Editing a minibinder against a Vibrio chromosome segregation ATPase

The target is a Vibrio protein annotated as a chromosome segregation ATPase, and the sequence used here may be just one domain of it. The site is a mostly helical surface that mixes aromatic and aliphatic side chains with charged and polar ones.

Target sequence: MIISSHTLVEDKSQALLGVDLNSNKIRDDVDEVLSQLAMSEVDKEFITRYIKYSFGILAYDFSKNMAESRTFANSIYEELAKVRHCYKQTGVDGKDLYDSINAINILIFNTYERIVAYFNYESYIDVLNTNDKIVYDC

Starting binder: MKSAEEVVEEALKLPTAEEIAEKIREYLKEKGPDKAIALLLLFSKIEAAYEEGDIEPEIEYILRKTILKEYFSQ

This is the structural model for those sequences.
Amino acid sequence: MIISSHTLVEDKSQALLGVDLNSNKIRDDVDEVLSQLAMSEVDKEFITRYIKYSFGILAYDFSKNMAESRTFANSIYEELAKVRHCYKQTGVDGKDLYDSINAINILIFNTYERIVAYFNYESYIDVLNTNDKIVYDC
Amino acid sequence: MKSAEEVVEEALKLPTAEEIAEKIREYLKEKGPDKAIALLLLFSKIEAAYEEGDIEPEIEYILRKTILKEYFSQ
């Protein structure tokens, strides 16, 4: 799924989480994109789940405790992988799935500070060990 | 101008992880101030390649380490 809105005003505030007026753990500009997309309720459920975990990356302070940061990052990585796997099991085309994820990432991590948070998250992932241990239960 | 997707697809045809990493480094050098966005897209494409069975786990590991090394060397 490709985001194609030409009128979206992105939240580029310095606060990592940005503005979330309805307190649903999704930044308001991302909520607006979700409301504009013509997608099934199943697609919306998986995309929303992916977005909420991704905002968890922006909500977490990776600077304070290396071991806790590693645990958190690998936990989020696992949950995101499960969402991708389970969404693919609904029959969505793989290219469409990854195009949607790319668009979501660009939207969520749309400032320098937000991209820094994403790379801090990535730096803690033990990909070999975590990939081997993921239990897919859809 | 090639997309991140095209660069990863071409790089993955190379026979060694070192050659793949060099191809990715050349792409990132070309991007200049947009490098952070390019890195983000490369992570997503590498995840897709692994999950589709297009690359082995060890190659995914090496590529992720290469991208992180490029990011932190700035």
């Amino acid at each position: 799924m490709i985001i194609s809105s030409h009128t979206l005003v992105e939240d580029k505030s310095q606060a990592l989480l940005g503005v979330d007026l309805n307190s649903n753990k999704i930044r308001d500009d991302v909520d607006e994109v979700l409301s504009q997309l013509a997608m099934s309720e199943v697609d919306k459920e998986f995309i929303t789940r992916y977005i909420k975990y991704s905002f968890g990356i922006l909500a977490y302070d990776f600077s304070k405790n290396m071991a806790e940061s590693r645990t958190f990052a690998n936990s989020i990585y696992e949950e995101l992988a499960k969402v991708r796997h389970c969404y693919k099991q609904t029959g969505v085309d793989g290219k469409d799935l990854y195009d949607s994820i790319n668009a979501i990432n660009i939207l969520i991590f749309n400032t320098y500070e937000r991209i820094v948070a994403y790379f801090n998250y990535e730096s803690y992932i033990d990909v070999l060990n975590t990939n081997d241990k993921i239990v897919y239960d859809c | 101008m090639k997309s991140a997707e095209e660069v990863v697809e071409e790089a993955l045809k190379l026979p060694t992880a070192e050659e793949i990493a060099e191809k990715i480094r050349e792409y990132l050098k070309e991007k200049g101030p947009d490098k952070a966005i390019a890195l983000l897209l490369l992570f997503s494409k590498i995840e897709a390649a692994y999950e589709e069975g297009d690359i082995e786990p060890e190659i995914e590991y090496i590529l992720r380490k290469t991208i992180l090394k490029e990011y932190f060397s700035q």

The binder has 74 residues and meets the target mainly through its third and fourth helices. Helix 3 runs past the target's I115, Y118 and F119 toward R84, K88 and Y98. Helix 4 lies against the target's F119, E122, S123, V127 and L128.

All structures and outcomes here are computed, and none has been checked by experiment. A script chooses the edits, always in the binder, and each trial is compared with the working design, meaning the best one so far.

Trial 1. Binder E51, on helix 3, rests against the target's R84, forms a salt bridge with it and hydrogen bonds to Y98. Where does E51L land relative to the working design?

Result: Below it in predicted binding, and the edit is dropped. The model can no longer place the binder with confidence. Leucine has neither a charge nor a hydrogen-bonding side chain, so the likely cost is the loss of a polar anchor.

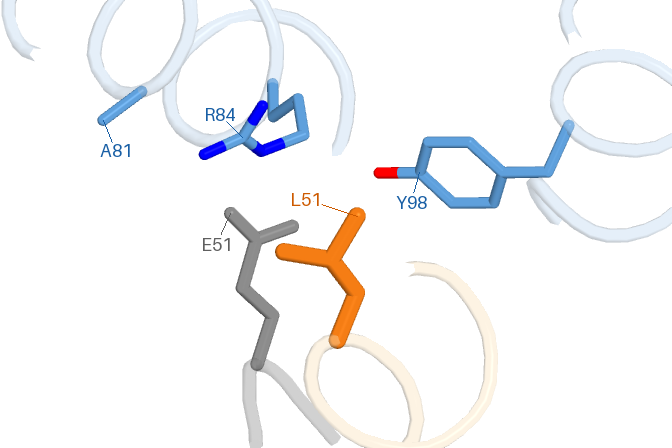
E51L beside target A81, R84 and Y98, with the old side chain in gray, the new one in orange and target residues in blue. Throughout, dashed lines are the polar contacts of just the one model drawn; the discussion ignores those that don't recur across predictions.

Trial 2. Binder F72, on helix 4, touches the target's S123. Would F72K make the binder better?

Result: Probably, yes, by the prediction, and K72 joins the working design. The lysine makes no lasting contact with the target, so no new interaction explains the gain. Perhaps this position is exposed enough to suit a charged side chain better than a greasy ring.

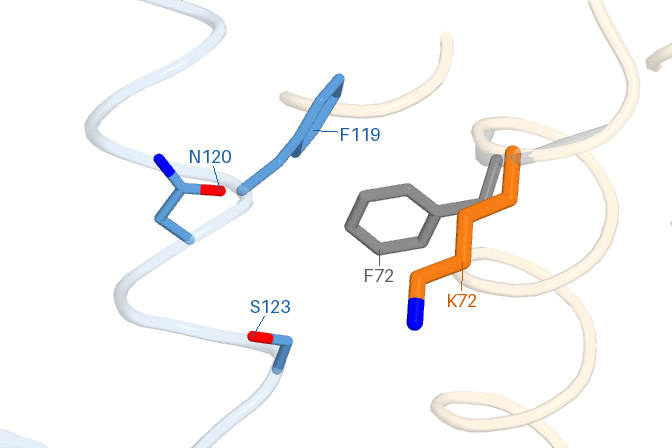
F72K near target F119, N120 and S123.

Trial 3. Binder Y61, on helix 4, lies against the target's V127 and L128. Would Y61W make binding worse or better?

Result: Worse, in the model, so the tyrosine stays. Tryptophan touches the same residues, which leaves the decline unexplained by contacts. Its larger ring may be harder to accommodate while reaching nothing new.

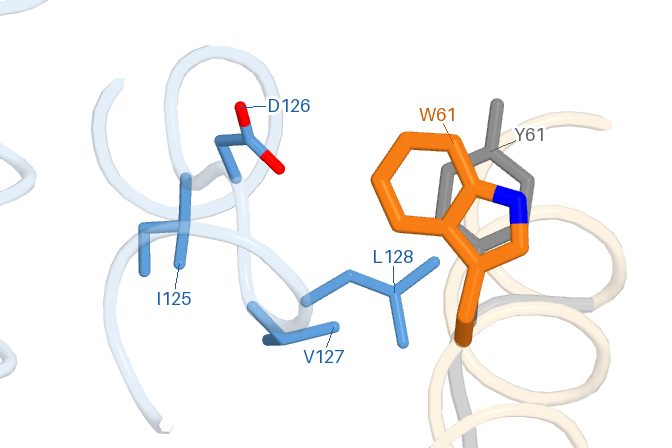
Y61W alongside target I125, D126, V127 and L128.

Trial 4. Binder L39, on helix 3, sits against the target's F119. How does L39M compare with the working design?

Result: It is predicted to bind better, and M39 is carried forward. Methionine keeps the F119 contact, and elsewhere binder E47 now nestles against target R84. A flexible, unbranched hydrophobic chain may fit the aromatic ring more comfortably and let the helix settle.

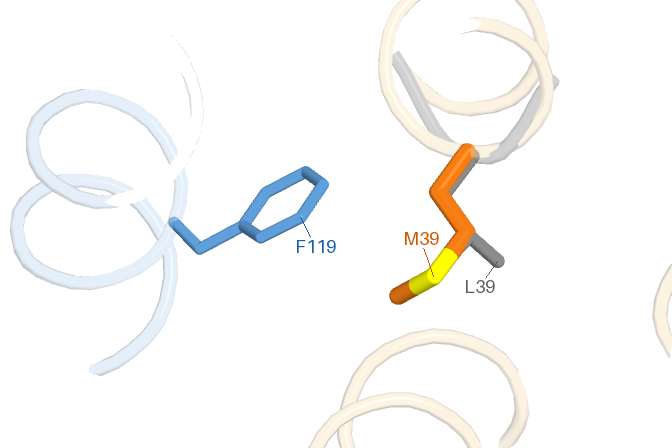
L39M next to target F119.

Trial 5. Binder E5, on helix 1, is close to the target's D99, and both are negatively charged. Would E5A improve the binder?

Result: Probably not; predicted binding looks unchanged, and E5 stays. Alanine has no consistent contact with the target. Removing a like-charge pairing sounds helpful, but this one probably costs little because it lies away from the main binding helices.

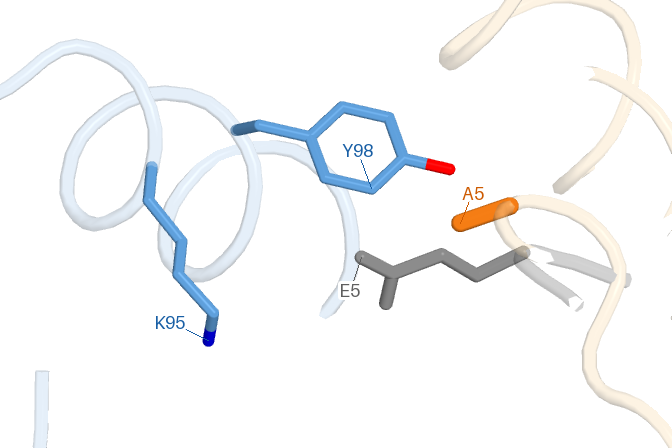
E5A with target K95 and Y98.

Trial 6. Binder E5 is near the target's D99, M39 touches F119, and R64, on helix 4, forms a salt bridge with E122 while leaning on V127. Would E5P, M39Q and R64Q together weaken binding or strengthen it?

Result: The prediction is far worse, and all three are discarded. No reliable bound arrangement emerges. Proline can disrupt a helix, Q39 puts a polar group beside an aromatic ring, and Q64 gives up the charge facing E122. Any of these could contribute, and this trial cannot separate them.

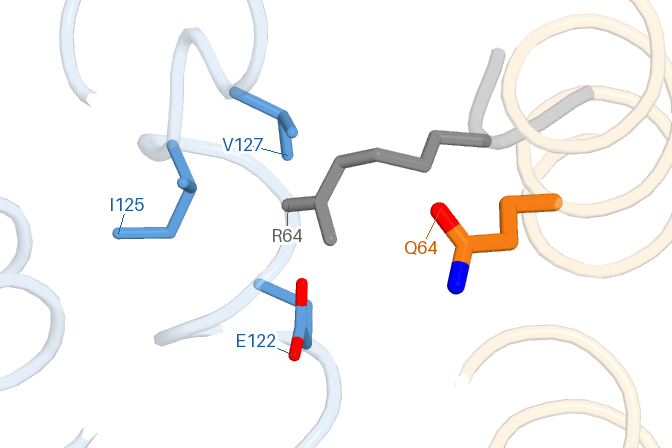
R64Q with target E122, I125 and V127.

Trial 7. Binder L68, on helix 4, contacts the target's E122 and S123. Where does L68H land?

Result: On par with the working design in predicted binding, so L68 is retained. Histidine touches the same residues. Since both are polar, it is plausible that a moderately sized polar ring serves about as well as leucine.

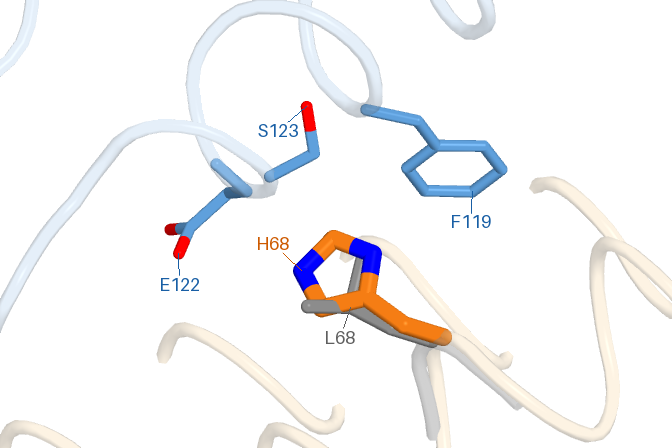
L68H facing target F119, E122 and S123.

Trial 8. Binder Y71, on helix 4, rests on the target's F119. Would Y71F make a better binder?

Result: Probably, yes; modelled binding improves, and F71 is kept. The ring now touches target V116 as well as F119, and binder I67 also comes against F119. On helix 3, binder L41 loses target N102 and binder F43 loses target Y118. The edit removes only a hydroxyl, which likely lets the ring sit more easily in this hydrophobic patch.

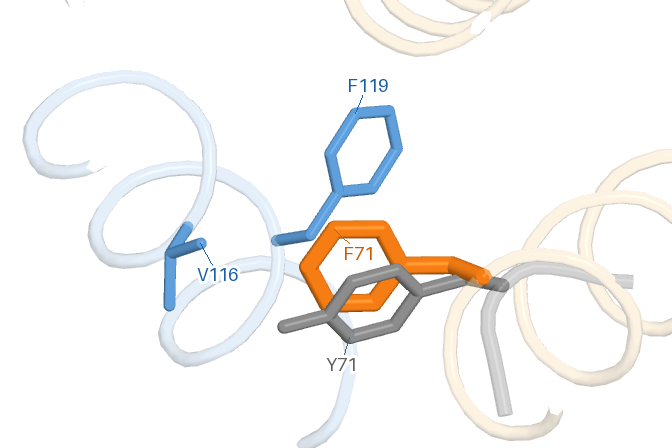
Y71F beside target V116 and F119.

Trial 9. Binder R64 still pairs with the target's E122 and lies against V127. Would R64V, on its own, make binding worse or better?

Result: Far worse, as computed, and the arginine stays. Valine makes no sustained contact with the target. Nearby, binder E60 loses its hydrogen bond to target N131, and binder Y61 loses V127. Arginine's reach and positive charge appear to hold this part of helix 4 in place, and a short hydrophobic side chain offers neither.

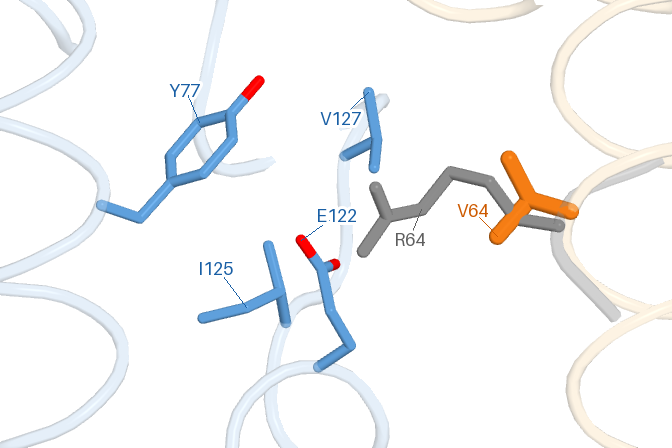
R64V with target Y77, E122, I125 and V127.

Trial 10. Binder I37, on helix 3, only grazes the target's I115. Where does I37L stand against the working design?

Result: Above it in the prediction, and L37 is adopted. Leucine brushes target I106 and I115, while binder L40 loses its contact with target N105. Such faint contacts hardly explain the gain. Leucine generally favors helices more than isoleucine does, so the benefit may lie within the binder.

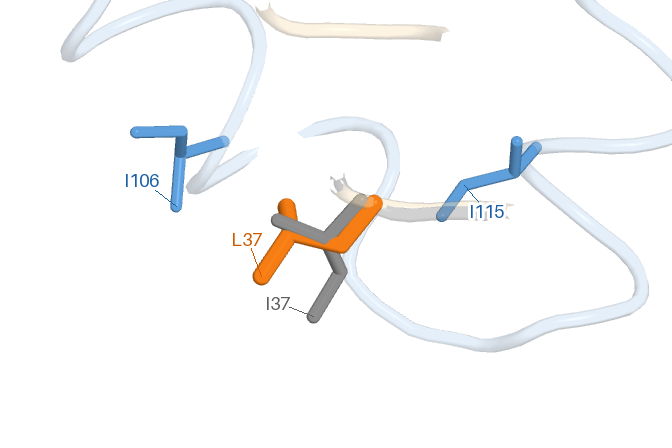
I37L near target I106 and I115.

Trial 11. Binder E52, on helix 3, forms a salt bridge with the target's K88 and now also lies against Y98. Would E52Q make the binder better?

Result: Probably not; the predicted binding is about the same, and E52 remains. Glutamine gives up the salt bridge but is the same length and keeps the Y98 contact. The charge pairing with K88 therefore seems dispensable.

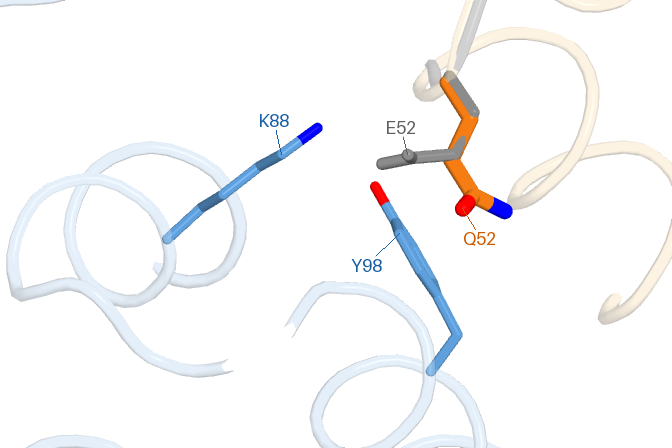
E52Q beside target K88 and Y98.

Trial 12. Binder I67, on helix 4, sits against the target's F119. Would I67Q hurt binding or help it?

Result: It is predicted to hurt a great deal, and I67 stays. The binder's position on the target becomes uncertain. The likely problem is a polar amide in the hydrophobic cluster around F119, where it would shed water without finding a good hydrogen-bond partner.

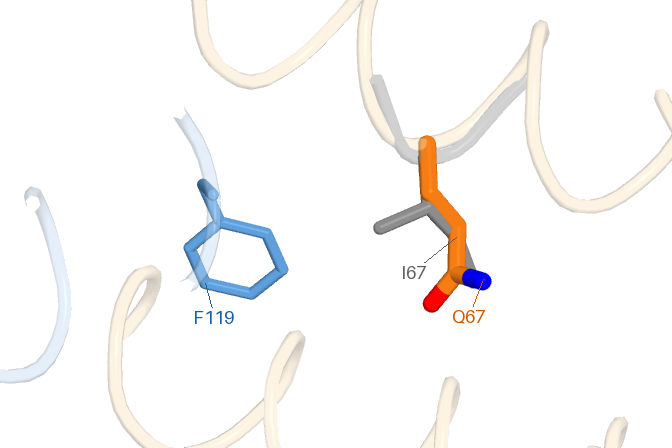
I67Q next to target F119.

Trial 13. Binder A48, on helix 3, touches the target's Y98. Where does A48K land relative to the working design?

Result: Far below it in modelled binding, so the alanine is kept. Lysine still touches Y98, but binder S44 loses a hydrogen bond it has by now formed with target N105, and binder E52 loses its salt bridge to K88. A long side chain probably crowds this spot, and its positive charge may sit poorly near the target's R84 and K88.

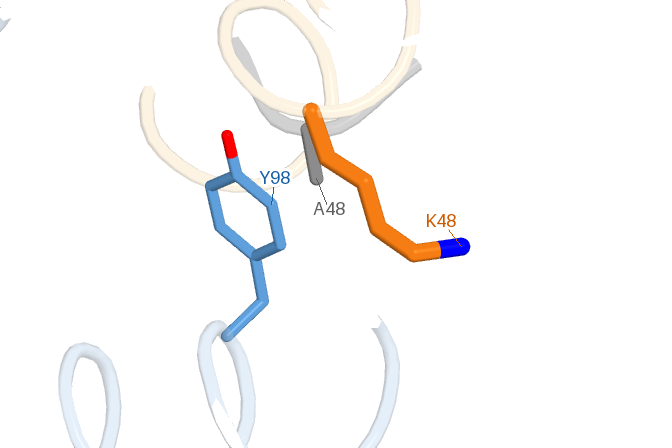
A48K against target Y98.

Trial 14. Binder E52 again pairs with the target's K88 and touches Y98. Would E52D be an improvement?

Result: Probably not; the prediction looks worse, and the glutamate stays. The shorter aspartate keeps the salt bridge but loses Y98. Elsewhere, binder L40 regains target N105 and binder E60 loses a contact with target V127. Taken with E52Q, this suggests that reaching Y98 matters more than charge, though aspartate's poorer fit to helices may also count.

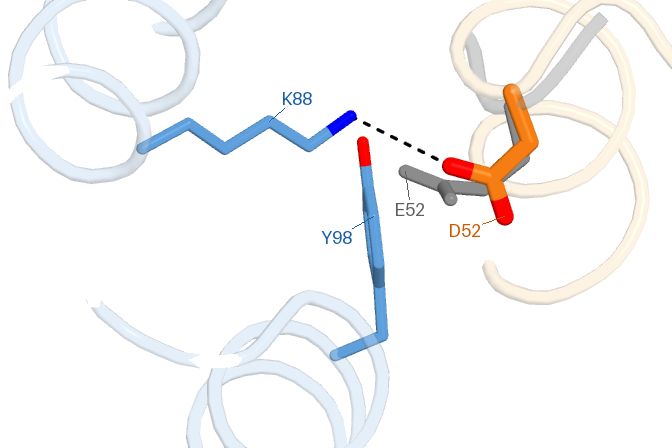
E52D beside target K88 and Y98.

Trial 15. Binder F43, on helix 3, touches the target's F119 and E122. Binder E60, on helix 4, touches V127 and hydrogen bonds to N131, while Q74, in the terminal loop, skims Y112. Would F43I, E60H and Q74H together make binding worse or better?

Result: Better, according to the model, and all three enter the working design. I43 lies against target Y118 and F119, H60 only brushes Y77, V127 and N131, and H74 rests on Y112 and hydrogen bonds to it. Binder E47 gains close contact and a hydrogen bond with target Y77, and binder F71 reaches I115. Meanwhile binder Y61 loses V127 and L68 loses E122. A snugger fit around the target's aromatic rings could explain the gain, but no single edit can be credited.

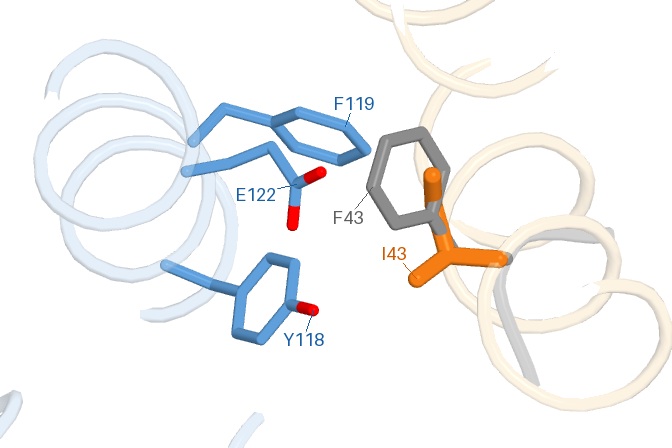
F43I with target Y118, F119 and E122.

Trial 16. Binder Y61 now contacts only the target's L128. How does Y61Q compare with the working design?

Result: It comes out level in predicted binding, and Y61 is retained. Glutamine touches target V127 and L128, and binder H60 settles against V127. This position apparently has no need for an aromatic ring: a slimmer polar chain is tolerated, whereas the bulkier tryptophan fares worse.

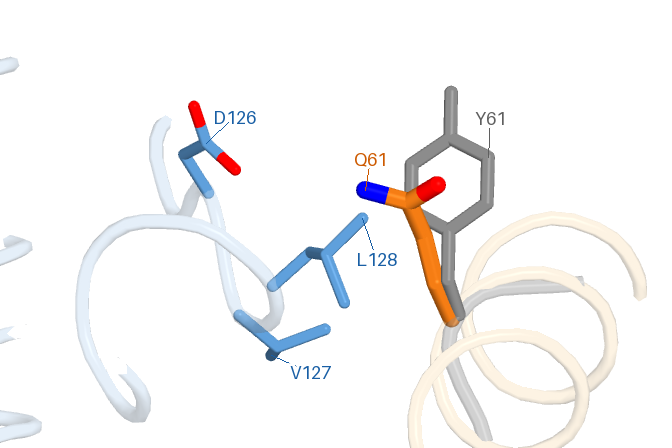
Y61Q alongside target D126, V127 and L128.

Trial 17. Binder L68 now touches only the target's S123. Would L68F make the binder better?

Result: Probably not; the prediction looks far worse, and the edit is dropped. Phenylalanine keeps S123 and binder Y61 regains target V127, but binder E47 no longer nestles against R84, and F71 loses I115. These shifts do not fully explain so large a drop. Since histidine is tolerated in an earlier design, the larger, wholly nonpolar ring may be nudging the helices out of position.

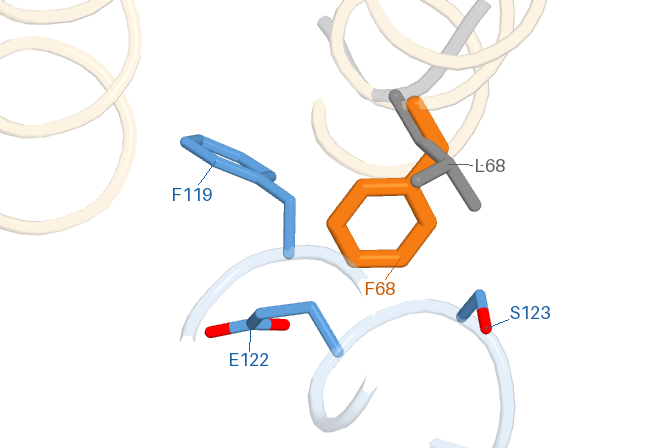
L68F facing target F119, E122 and S123.

Trial 18. Binder R64 holds its salt bridge with the target's E122 and its contact with V127. Would R64Y make binding worse or better?

Result: Worse, in the prediction, so R64 stays. Tyrosine touches E122 and V127 and hydrogen bonds to both the side chain and backbone of E122. Binder L68 gains target F119 and E122, while E47 loses its close fit with R84 and F71 loses I115. Tyrosine has the reach that valine lacks, but its neutral hydrogen bonds seem not to replace the salt bridge.

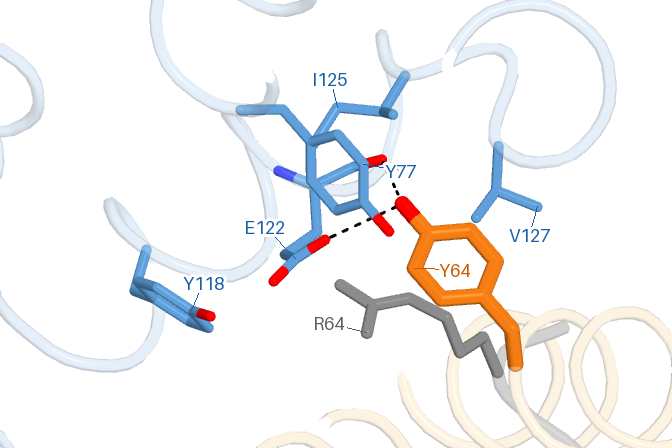
R64Y with target Y77, Y118, E122, I125 and V127.

The best design overall is the one from trial 15, which carries I37L, L39M, F43I, E60H, Y71F, F72K and Q74H. It is predicted to bind far better than the starting design, and its interface is modelled with confidence.

Final binder: MKSAEEVVEEALKLPTAEEIAEKIREYLKEKGPDKALAMLLLISKIEAAYEEGDIEPEIHYILRKTILKEFKSH

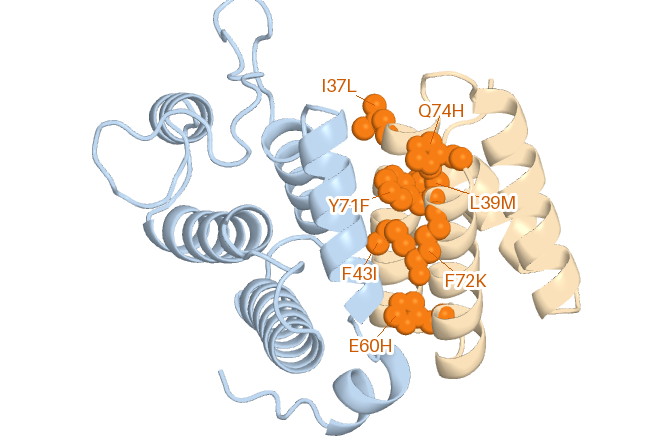
The whole final complex, with the target in pale blue, the binder in pale orange and side chains that differ from the start as orange spheres.

For this target, the predictions favor a hydrophobic cluster around its F119, built from binder M39, I43, I67 and F71, with A36, L40 and L41 covering the target's I115, Y118 and I106 nearby. Methionine is preferred to leucine at binder position 39, and phenylalanine to tyrosine at 71. Polar support comes from binder E47 and E51 at the target's R84, and from a long, positive R64 at its E122. Binder S44 and H74 add hydrogen bonds to the target's N102, N105 and Y112, although neither is tested alone.

Facing the target's Y98, the predictions favor a small residue at binder position 48 and one long enough to reach the ring at 52, charged or not. Leucine at 37 and lysine at 72 help despite making little or no contact. The changes to avoid are a polar residue at 67, a hydrophobic one at 51, loss of the arginine at 64, and extra bulk in the form of lysine at 48, tryptophan at 61 or phenylalanine at 68.